# A nanobody on the sheet and helix of RsfS

The binder covered a surface of the ribosomal silencing factor RsfS, from Actinomycetes, where a β-sheet meets a helical segment. Aromatic and aliphatic side chains lined both, with charged residues alongside. The binder was a 116-residue nanobody that engaged this surface through its three recognition loops, CDR1, CDR2 and CDR3.

Target sequence: MAVSELALDLVRKAALKAYQRGALEPVALDVSERVFLTDVFLVLSADSQRGVKAAADAVDEAMVAEGIRPLRREGADAANWVLMDYDHFVVHIFLDEQREFYGLERLWGDCPSVDLQLPAERPAEAKAEPEEVNTIIGL

Starting nanobody: QVQLVESGGGLVQPRGSLRLSCAASGFTSDNYLLSWYRQAPGKEREMVSTIYIQYGGTNYSDSVKGRFTISRDNAKNTVYLHMNSLKPEDTAVYYCNAISPDSNPWGQGTQVTVSS

In silico complex, binder last:
Amino acid sequence: MAVSELALDLVRKAALKAYQRGALEPVALDVSERVFLTDVFLVLSADSQRGVKAAADAVDEAMVAEGIRPLRREGADAANWVLMDYDHFVVHIFLDEQREFYGLERLWGDCPSVDLQLPAERPAEAKAEPEEVNTIIGL
Amino acid sequence: QVQLVESGGGLVQPRGSLRLSCAASGFTSDNYLLSWYRQAPGKEREMVSTIYIQYGGTNYSDSVKGRFTISRDNAKNTVYLHMNSLKPEDTAVYYCNAISPDSNPWGQGTQVTVSS
Repeated sequence: MAVSELALDLVRKAALKAYQRGALEPVALDVSERVFLTDVFLVLSADSQRGVKAAADAVDEAMVAEGIRPLRREGADAANWVLMDYDHFVVHIFLDEQREFYGLERLWGDCPSVDLQLPAERPAEAKAEPEEVNTIIGL
Repeated sequence: QVQLVESGGGLVQPRGSLRLSCAASGFTSDNYLLSWYRQAPGKEREMVSTIYIQYGGTNYSDSVKGRFTISRDNAKNTVYLHMNSLKPEDTAVYYCNAISPDSNPWGQGTQVTVSS
């Protein structure tokens, strides 16, 4: 089954947000011809467990903005390998030093890659506008 | 506790067949990779085949591609290595290994000997 335009759009948004947040070496694989349960694996890494958690938060924020929650999340506490299952795509986030050891990408090395359309230079994350604080005095 | 128990090793003739089993217990989810490795006398341990339990993706070393098949019993936490067209160079101790978010256990190994 071919990857839907909606799944491609969502994967690209998730990858961009994670990349902005510092995620390393984003790769997406079209596994739709080999895997029954999903269509795309988005693979990310970070150089620390805190970075792994930050990448997971970025993916979640990007998907919440689209009104989407994961069906399943695993590994977040240890942050060595985090899985976030969004049905038509699954996000894998690895601690960088373990990504090669785990070898997940090699299992689907013959699958087509998905062009994530990421800019060559990591974009700065948009600065949060200071919240306007309306202080009610007098009451 | 996560445990892996191999079985099915033995003596077999060249061009023969053998099925190894790896029974997995103690995993809290199917999100793990399970691999067969082998180590022949005087050689480094080498990957033979891997399966991703949750999603079914498989990989084979070039030396066994087309002769060996890795599979999972859908009703049990057991992974098989179906070995066909066995050659003397397949003689080794075969080990089961798993990688999950939380653990990386090894089994005890099972001896496969291919000789006439």

Every structure and outcome here came from prediction, not experiment. Numbering runs sequentially along each chain, without an antibody scheme. Each design was made from the best so far, called the parent sequence, and all substitutions were in the binder.

## The aromatic face of the sheet

The first design had threonine in place of Asn31, tryptophan in place of Tyr55 and proline in place of Asn104. On the target, Asn31 had touched Trp81 and Leu83, Asn104 had touched Phe101, and Tyr55 had nestled among Val35, Leu37, Thr38, Phe41 and Val90. With these substitutions, predicted binding was much weaker than for the parent sequence. No reliable pose emerged to show why.

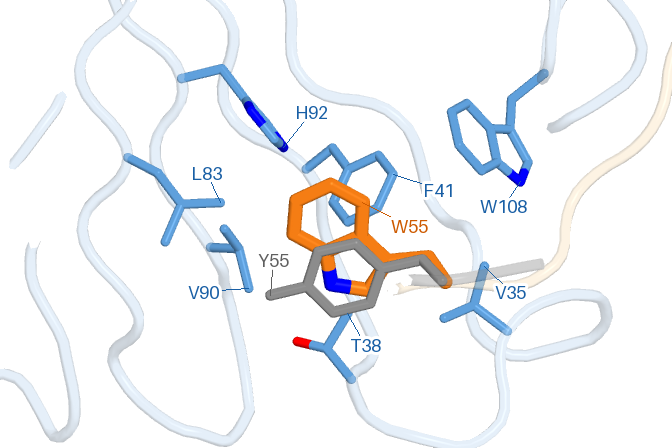
Tryptophan (orange) in place of Tyr55 (gray), overlaid on the parent's pose, with target Val35, Phe41 and Val90 in blue. In every panel, a dashed line is a polar contact in that particular model; some don't hold up in repeat predictions, and the text doesn't count them.

Isoleucine next replaced Tyr55, with threonine in place of Ser100 and tryptophan in place of Pro101. The serine had grazed target Trp81 and Tyr102, and the proline had rested on Trp81. Introduced together, these were a large setback for predicted binding. The pose was uncertain, but isoleucine may have filled the tyrosine's site poorly.

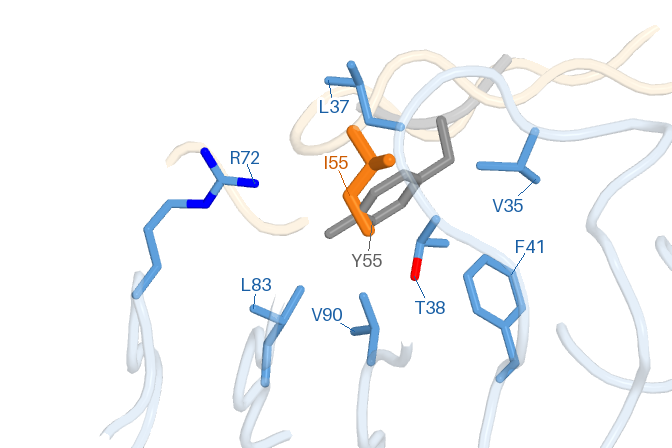
Isoleucine in place of Tyr55, with target Val35, Leu37, Phe41 and Val90.

Another design put tryptophan in place of Thr58 and histidine in place of both Asn59 and Asp102. Asn59 had leaned on target Leu107, while Thr58 had only brushed target Arg34 and Leu107, and Asp102 target Ala78. Against the parent sequence, it roughly tied on predicted affinity and was not retained. His59 kept the leucine contact, Trp58 found no steady partner and His102 skimmed target Glu74 and Gly75, so little seemed to have been added.

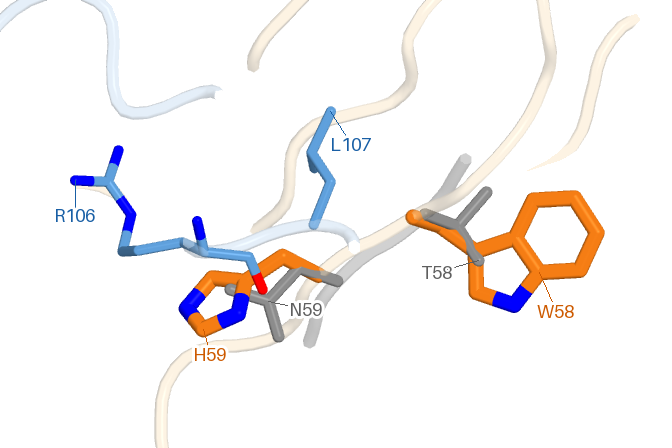
Histidine in place of Asn59 and tryptophan in place of Thr58, with target Arg106 and Leu107.

Alanine then replaced Ile99, which had lain against target Phe101 and Tyr102, and phenylalanine replaced Pro101, beside target Trp81. In the modelled complex, this pair enhanced affinity, and the design became the parent sequence. Ala99 kept both aromatic partners, the binder's new Phe101 spread across target Glu74, Gly75 and Trp81, and the backbone of Ser100 gained a hydrogen bond to target Tyr102. Either the wider coverage or a better seated loop could have helped.

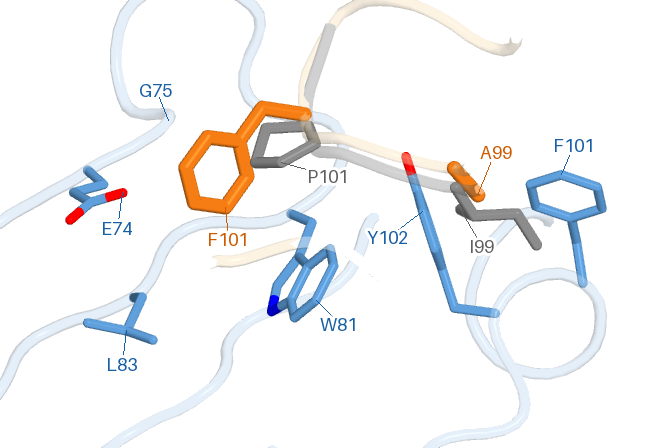
Phenylalanine in place of Pro101 and alanine in place of Ile99, with target Glu74, Trp81, Phe101 and Tyr102.

Tryptophan in place of Asn31 came with alanine in place of Asn59 and glutamine in place of the binder's Phe101. Positions 31 and 101 had shared target Trp81, while Asn59 now just reached target Arg106 and Leu107. Benchmarked against the parent sequence, the design ranked far lower for predicted binding. Trp31 met target Arg72, Leu83 and Asp85, but hydrogen bonds from Ser29 to target Glu74 and from Gln54 to target Arg72 disappeared. The bulky indole may have displaced its neighbours.

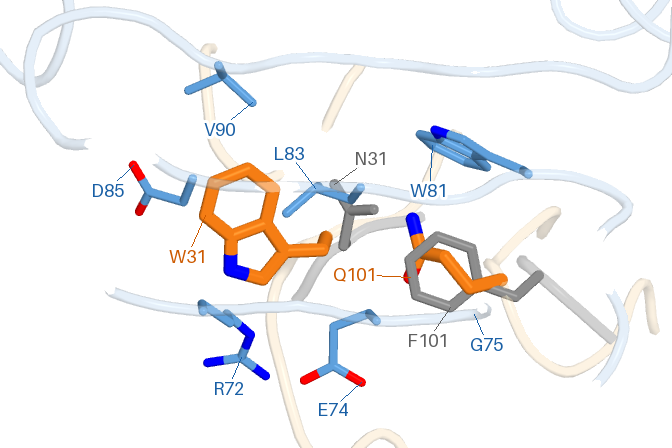
Glutamine in place of binder Phe101 and tryptophan in place of Asn31, with target Arg72, Glu74, Trp81 and Leu83.

## The helical segment and its neighbours

Tyrosine replaced Ser29, the partner of target Glu74, while valine replaced Tyr52 and phenylalanine the lightly engaged Asn59. Tyr52 had spanned the target's sheet (Trp81, His92) and helix (Leu104, Leu107, Trp108). With these in place, computed binding was far weaker. Val52 retained only Trp108, Phe59 lay on target Leu107 and Trp108, and Tyr29 made no lasting contact. Asn31 also left the sheet, suggesting that CDR1 had loosened.

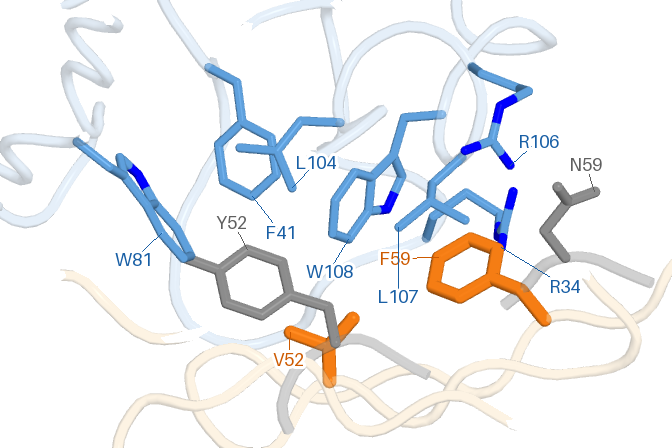
Valine in place of Tyr52 and phenylalanine in place of Asn59, with target Trp81, Leu104, Leu107 and Trp108.

The next design carried phenylalanine in place of Asn31, serine in place of Asn59 and isoleucine in place of Asn104. Asn31 had sat on target Trp81 and Leu83, whereas the others had hardly reached the helix. The combination was a severe setback for predicted binding. It could not be placed with confidence, leaving the cause open.

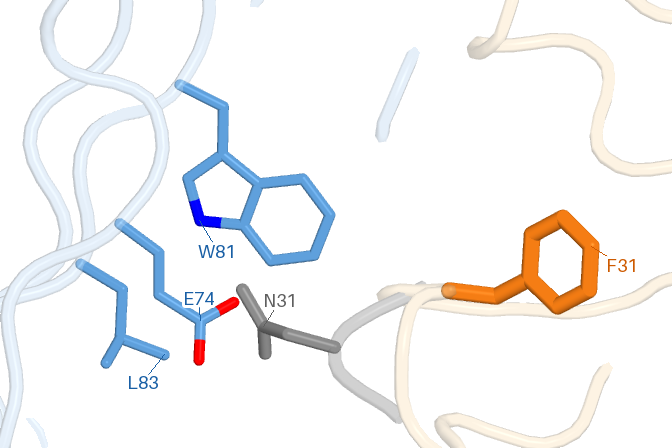
Phenylalanine in place of Asn31, overlaid on the parent's pose, with target Glu74, Trp81 and Leu83.

Glutamine then replaced the bridging Tyr52, leucine replaced Gln54, which had bonded to target Arg72, and arginine replaced Ala99, beside target Phe101 and Tyr102. Against the parent sequence, this design won on predicted affinity, and all three substitutions were carried forward.

Gln52 touched target Leu104 and hydrogen-bonded to Trp108. Leu54 lay against target Arg72, which gained a salt bridge with binder Asp30 and a hydrogen bond with Ser29. Arg99 lay along target Phe101 and Tyr102 and bonded to their backbone, as its long chain and donor-rich tip allow. These polar links plausibly outweighed its closeness to the like-charged target Arg106.

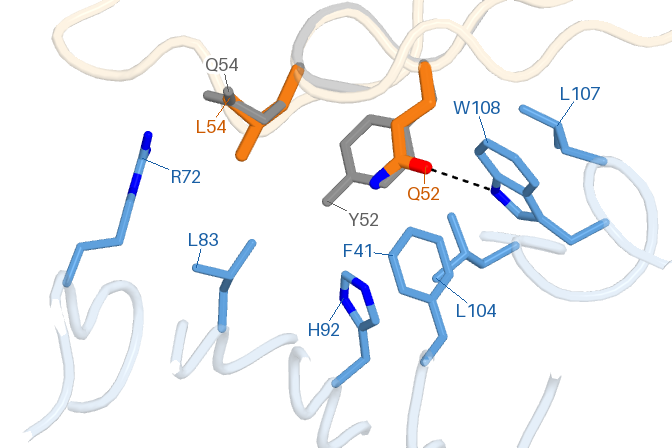
Glutamine in place of Tyr52 and leucine in place of Gln54, with target Arg72, Leu104 and Trp108.

Lysine in place of Thr50 and isoleucine in place of Asn59 altered two residues resting on target Leu107. In the modelled complex, they sharply reduced affinity. Ile59 touched target Arg106 and Leu107, but Lys50 scarcely reached the leucine, and Arg99 lost its bonds to the target backbone. A long, charged residue probably suited this hydrophobic spot poorly.

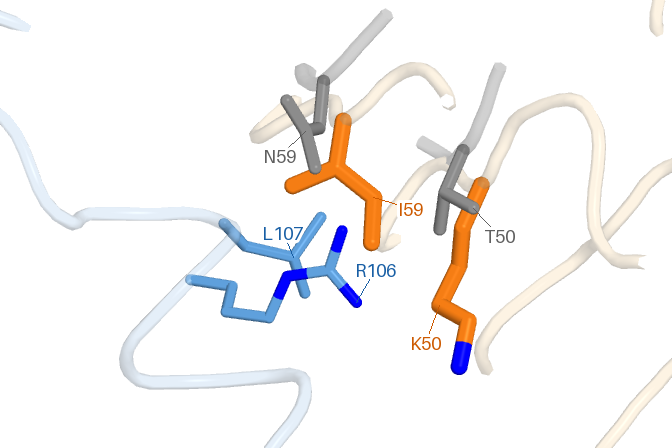
Isoleucine in place of Asn59 and lysine in place of Thr50, with target Arg106 and Leu107.

Methionine was then tried in place of both Thr50 and Asn59, with leucine in place of Asn31, the partner of target Trp81 and Leu83. Compared with the parent sequence, the design ranked far lower for computed binding and had no dependable pose. Added hydrophobicity was apparently insufficient, even opposite hydrophobic residues.

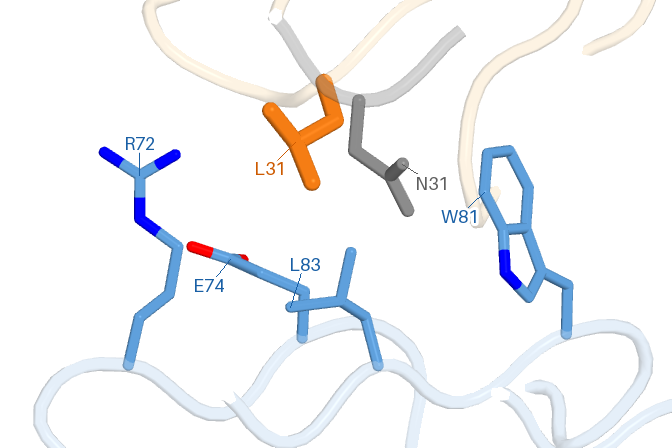
Leucine in place of Asn31, with target Arg72, Glu74, Trp81 and Leu83.

## Around target Phe41 and Leu83

Leucine replaced Ile51, alanine replaced Tyr55 and serine replaced Asn104. Ile51 had lacked a steady partner, Asn104 had touched target Phe101, and Tyr55 had sat among target Val35, Leu37, Phe41, Val90 and Trp108. With these substitutions, predicted binding was much weaker. No clear pose resulted, though removing the ring presumably left that cluster uncovered.

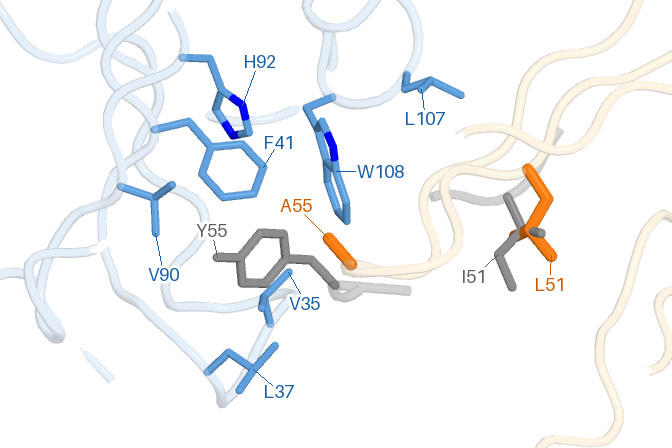
Alanine in place of Tyr55 and leucine in place of Ile51, with target Val35, Phe41, Val90 and Trp108.

Arginine in place of Tyr55, in the same cluster, was paired with valine in place of Ile51. Introduced into this binder, they were a major setback for predicted binding. Val51 stayed unengaged, while Arg55 touched target Val35, Phe41 and Trp108, hydrogen-bonded to Thr38 and formed a salt bridge with Asp85. These contacts did not explain the loss, but burying a charge may have cost more than they repaid.

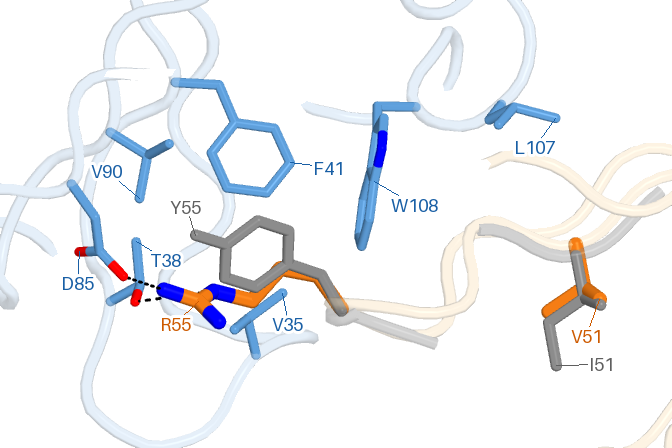
Arginine in place of Tyr55 and valine in place of Ile51, with target Thr38, Phe41, Asp85 and Trp108.

Tyrosine next replaced Asn31 on the target's sheet, and alanine replaced both Gly57 and Arg99. The glycine had skimmed target Arg34, Leu107 and Trp108, and the arginine had held the helix backbone. Against the parent sequence, the design lost heavily on predicted affinity. Tyr31 bonded to target His92 and Ala57 settled on the helix, but Ala99 kept only target Tyr102, and Ser29 released target Glu74. The lost hydrogen bonds may have outweighed the gains.

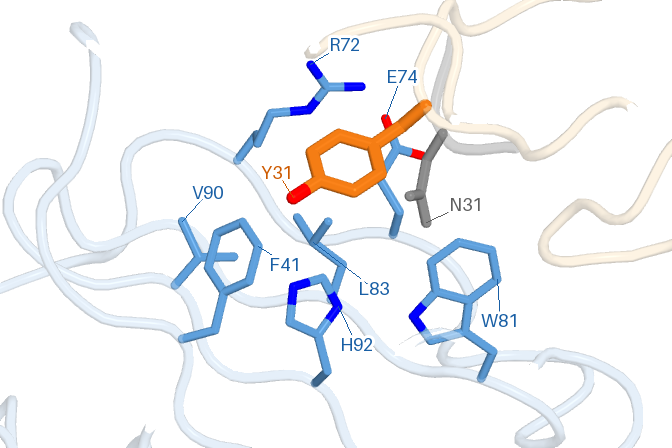
Tyrosine in place of Asn31, with target Arg72, Trp81, Leu83 and His92.

Glutamate in place of Tyr55, within the hydrophobic cluster, accompanied leucine in place of Thr50, beside target Leu107, and alanine in place of the unengaged Ile51. For the complex, this was predicted to reduce affinity greatly. The pose was unresolved, but a carboxylate would likely fare badly among those nonpolar residues.

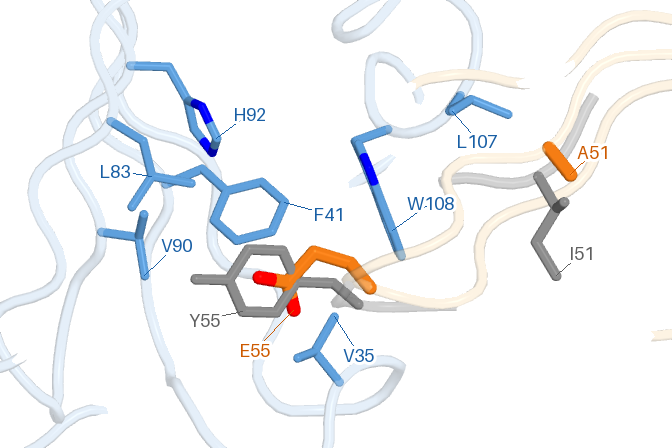
Glutamate in place of Tyr55 and alanine in place of Ile51, with target Val35, Phe41, Val90 and Trp108.

## Backbone contacts and charged edges

Glycine replaced Arg99, which had gripped target Phe101 and Tyr102, and arginine replaced Ser100, whose backbone had bonded to that tyrosine. Benchmarked against the parent sequence, the design ranked lower for predicted binding. Arg100 preserved the backbone bond, but Gly99 merely grazed target Trp81 and Tyr102. An arginine one position along apparently could not do the same job.

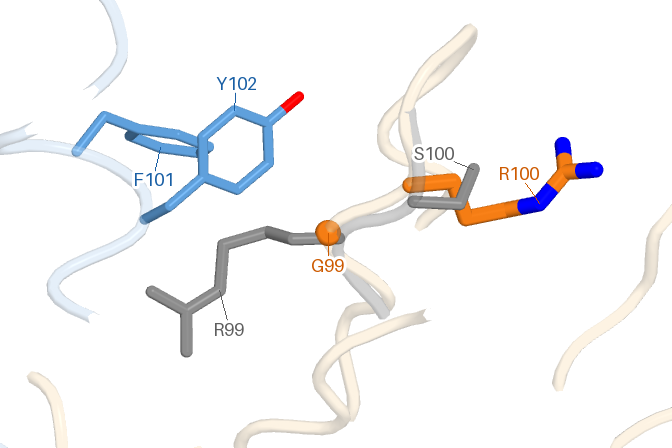
Glycine in place of Arg99 and arginine in place of Ser100, with target Phe101 and Tyr102.

Glutamate then replaced Asp30, the salt-bridge partner of target Arg72. Tyrosine replaced Asn31, on target Trp81 and Leu83, and arginine replaced Gly57, near target Arg34. With these in place, computed binding was far weaker. No trustworthy pose emerged, so crowding or charge repulsion remained conjecture.

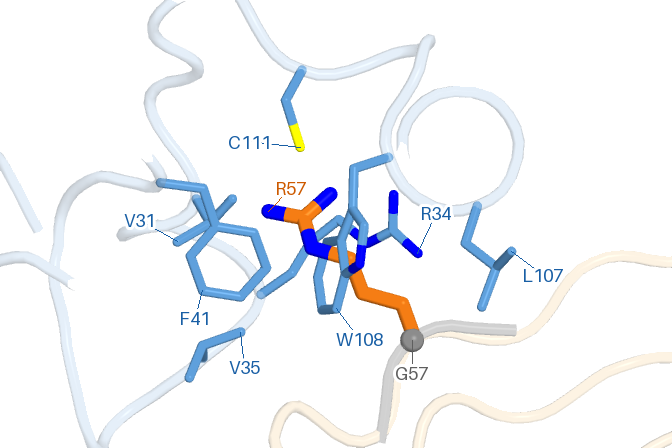
Arginine in place of Gly57, overlaid on the parent's pose, with target Arg34, Leu107 and Trp108.

Aspartate in place of Asn59 came with lysine in place of Ser100 and proline in place of the binder's Phe101. On the target, Asn59 had touched Leu107, Ser100 had bonded to Tyr102, and the phenylalanine had covered Gly75 and Trp81 while its backbone bonded to Asn80. Together, the substitutions improved predicted binding and were kept. Asp59 retained Leu107 and added a salt bridge with target Arg106. Both backbone bonds survived, and Pro101 rested on target Trp81. The new charge pair was a plausible cause, though it was never tested alone.

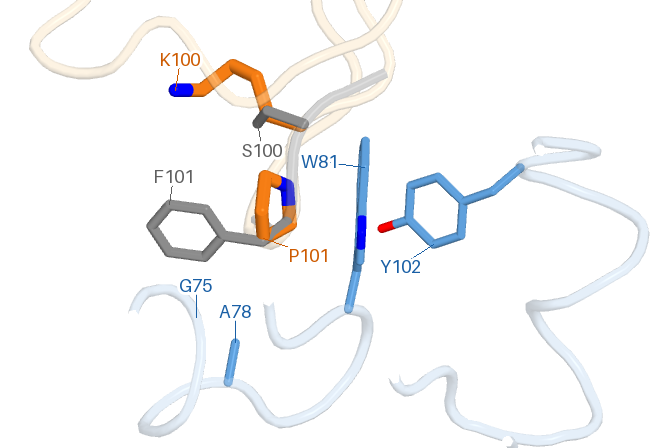
Proline in place of binder Phe101 and lysine in place of Ser100, with target Gly75, Ala78, Trp81 and Tyr102.

## The interface as a whole

That design was the best overall, with a confidently modelled interface and far better predicted binding than the start. It differed by Gln52, Leu54, Asp59, Arg99 and Lys100, position 101 having returned to proline.

Final nanobody: QVQLVESGGGLVQPRGSLRLSCAASGFTSDNYLLSWYRQAPGKEREMVSTIQILYGGTDYSDSVKGRFTISRDNAKNTVYLHMNSLKPEDTAVYYCNARKPDSNPWGQGTQVTVSS

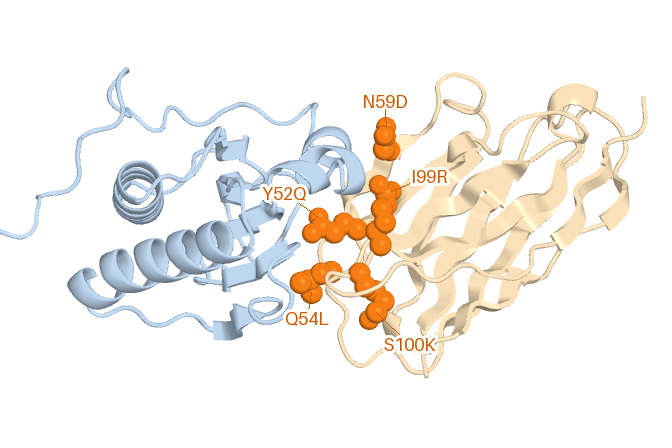
The final complex, with the target pale blue, the binder pale orange and side chains that differ from the start as orange spheres.

Because substitutions always came in groups, preferences at single positions remained inferences. Along the target's helix, the predictions favored side chains that combined packing with a polar bond: glutamine at 52 for Trp108, aspartate at 59 for Arg106, and arginine at 99 for the backbone of Phe101 and Tyr102. Binder positions 100 and 101 bonded through their backbone and accepted more than one residue, with proline or phenylalanine at 101 covering target Trp81.

On the sheet, the predictions favored small polar residues in CDR1: Ser29 for target Glu74, Asp30 for target Arg72, and Asn31 against target Trp81 and Leu83. They also favored tyrosine at 55 in the hydrophobic cluster and compact threonine at 50 beside target Leu107. They disfavored designs that put bulk at 31, 50 or 57, stripped the arginine from 99, or exchanged Tyr55 for something smaller, larger or charged, even when the replacement made new contacts.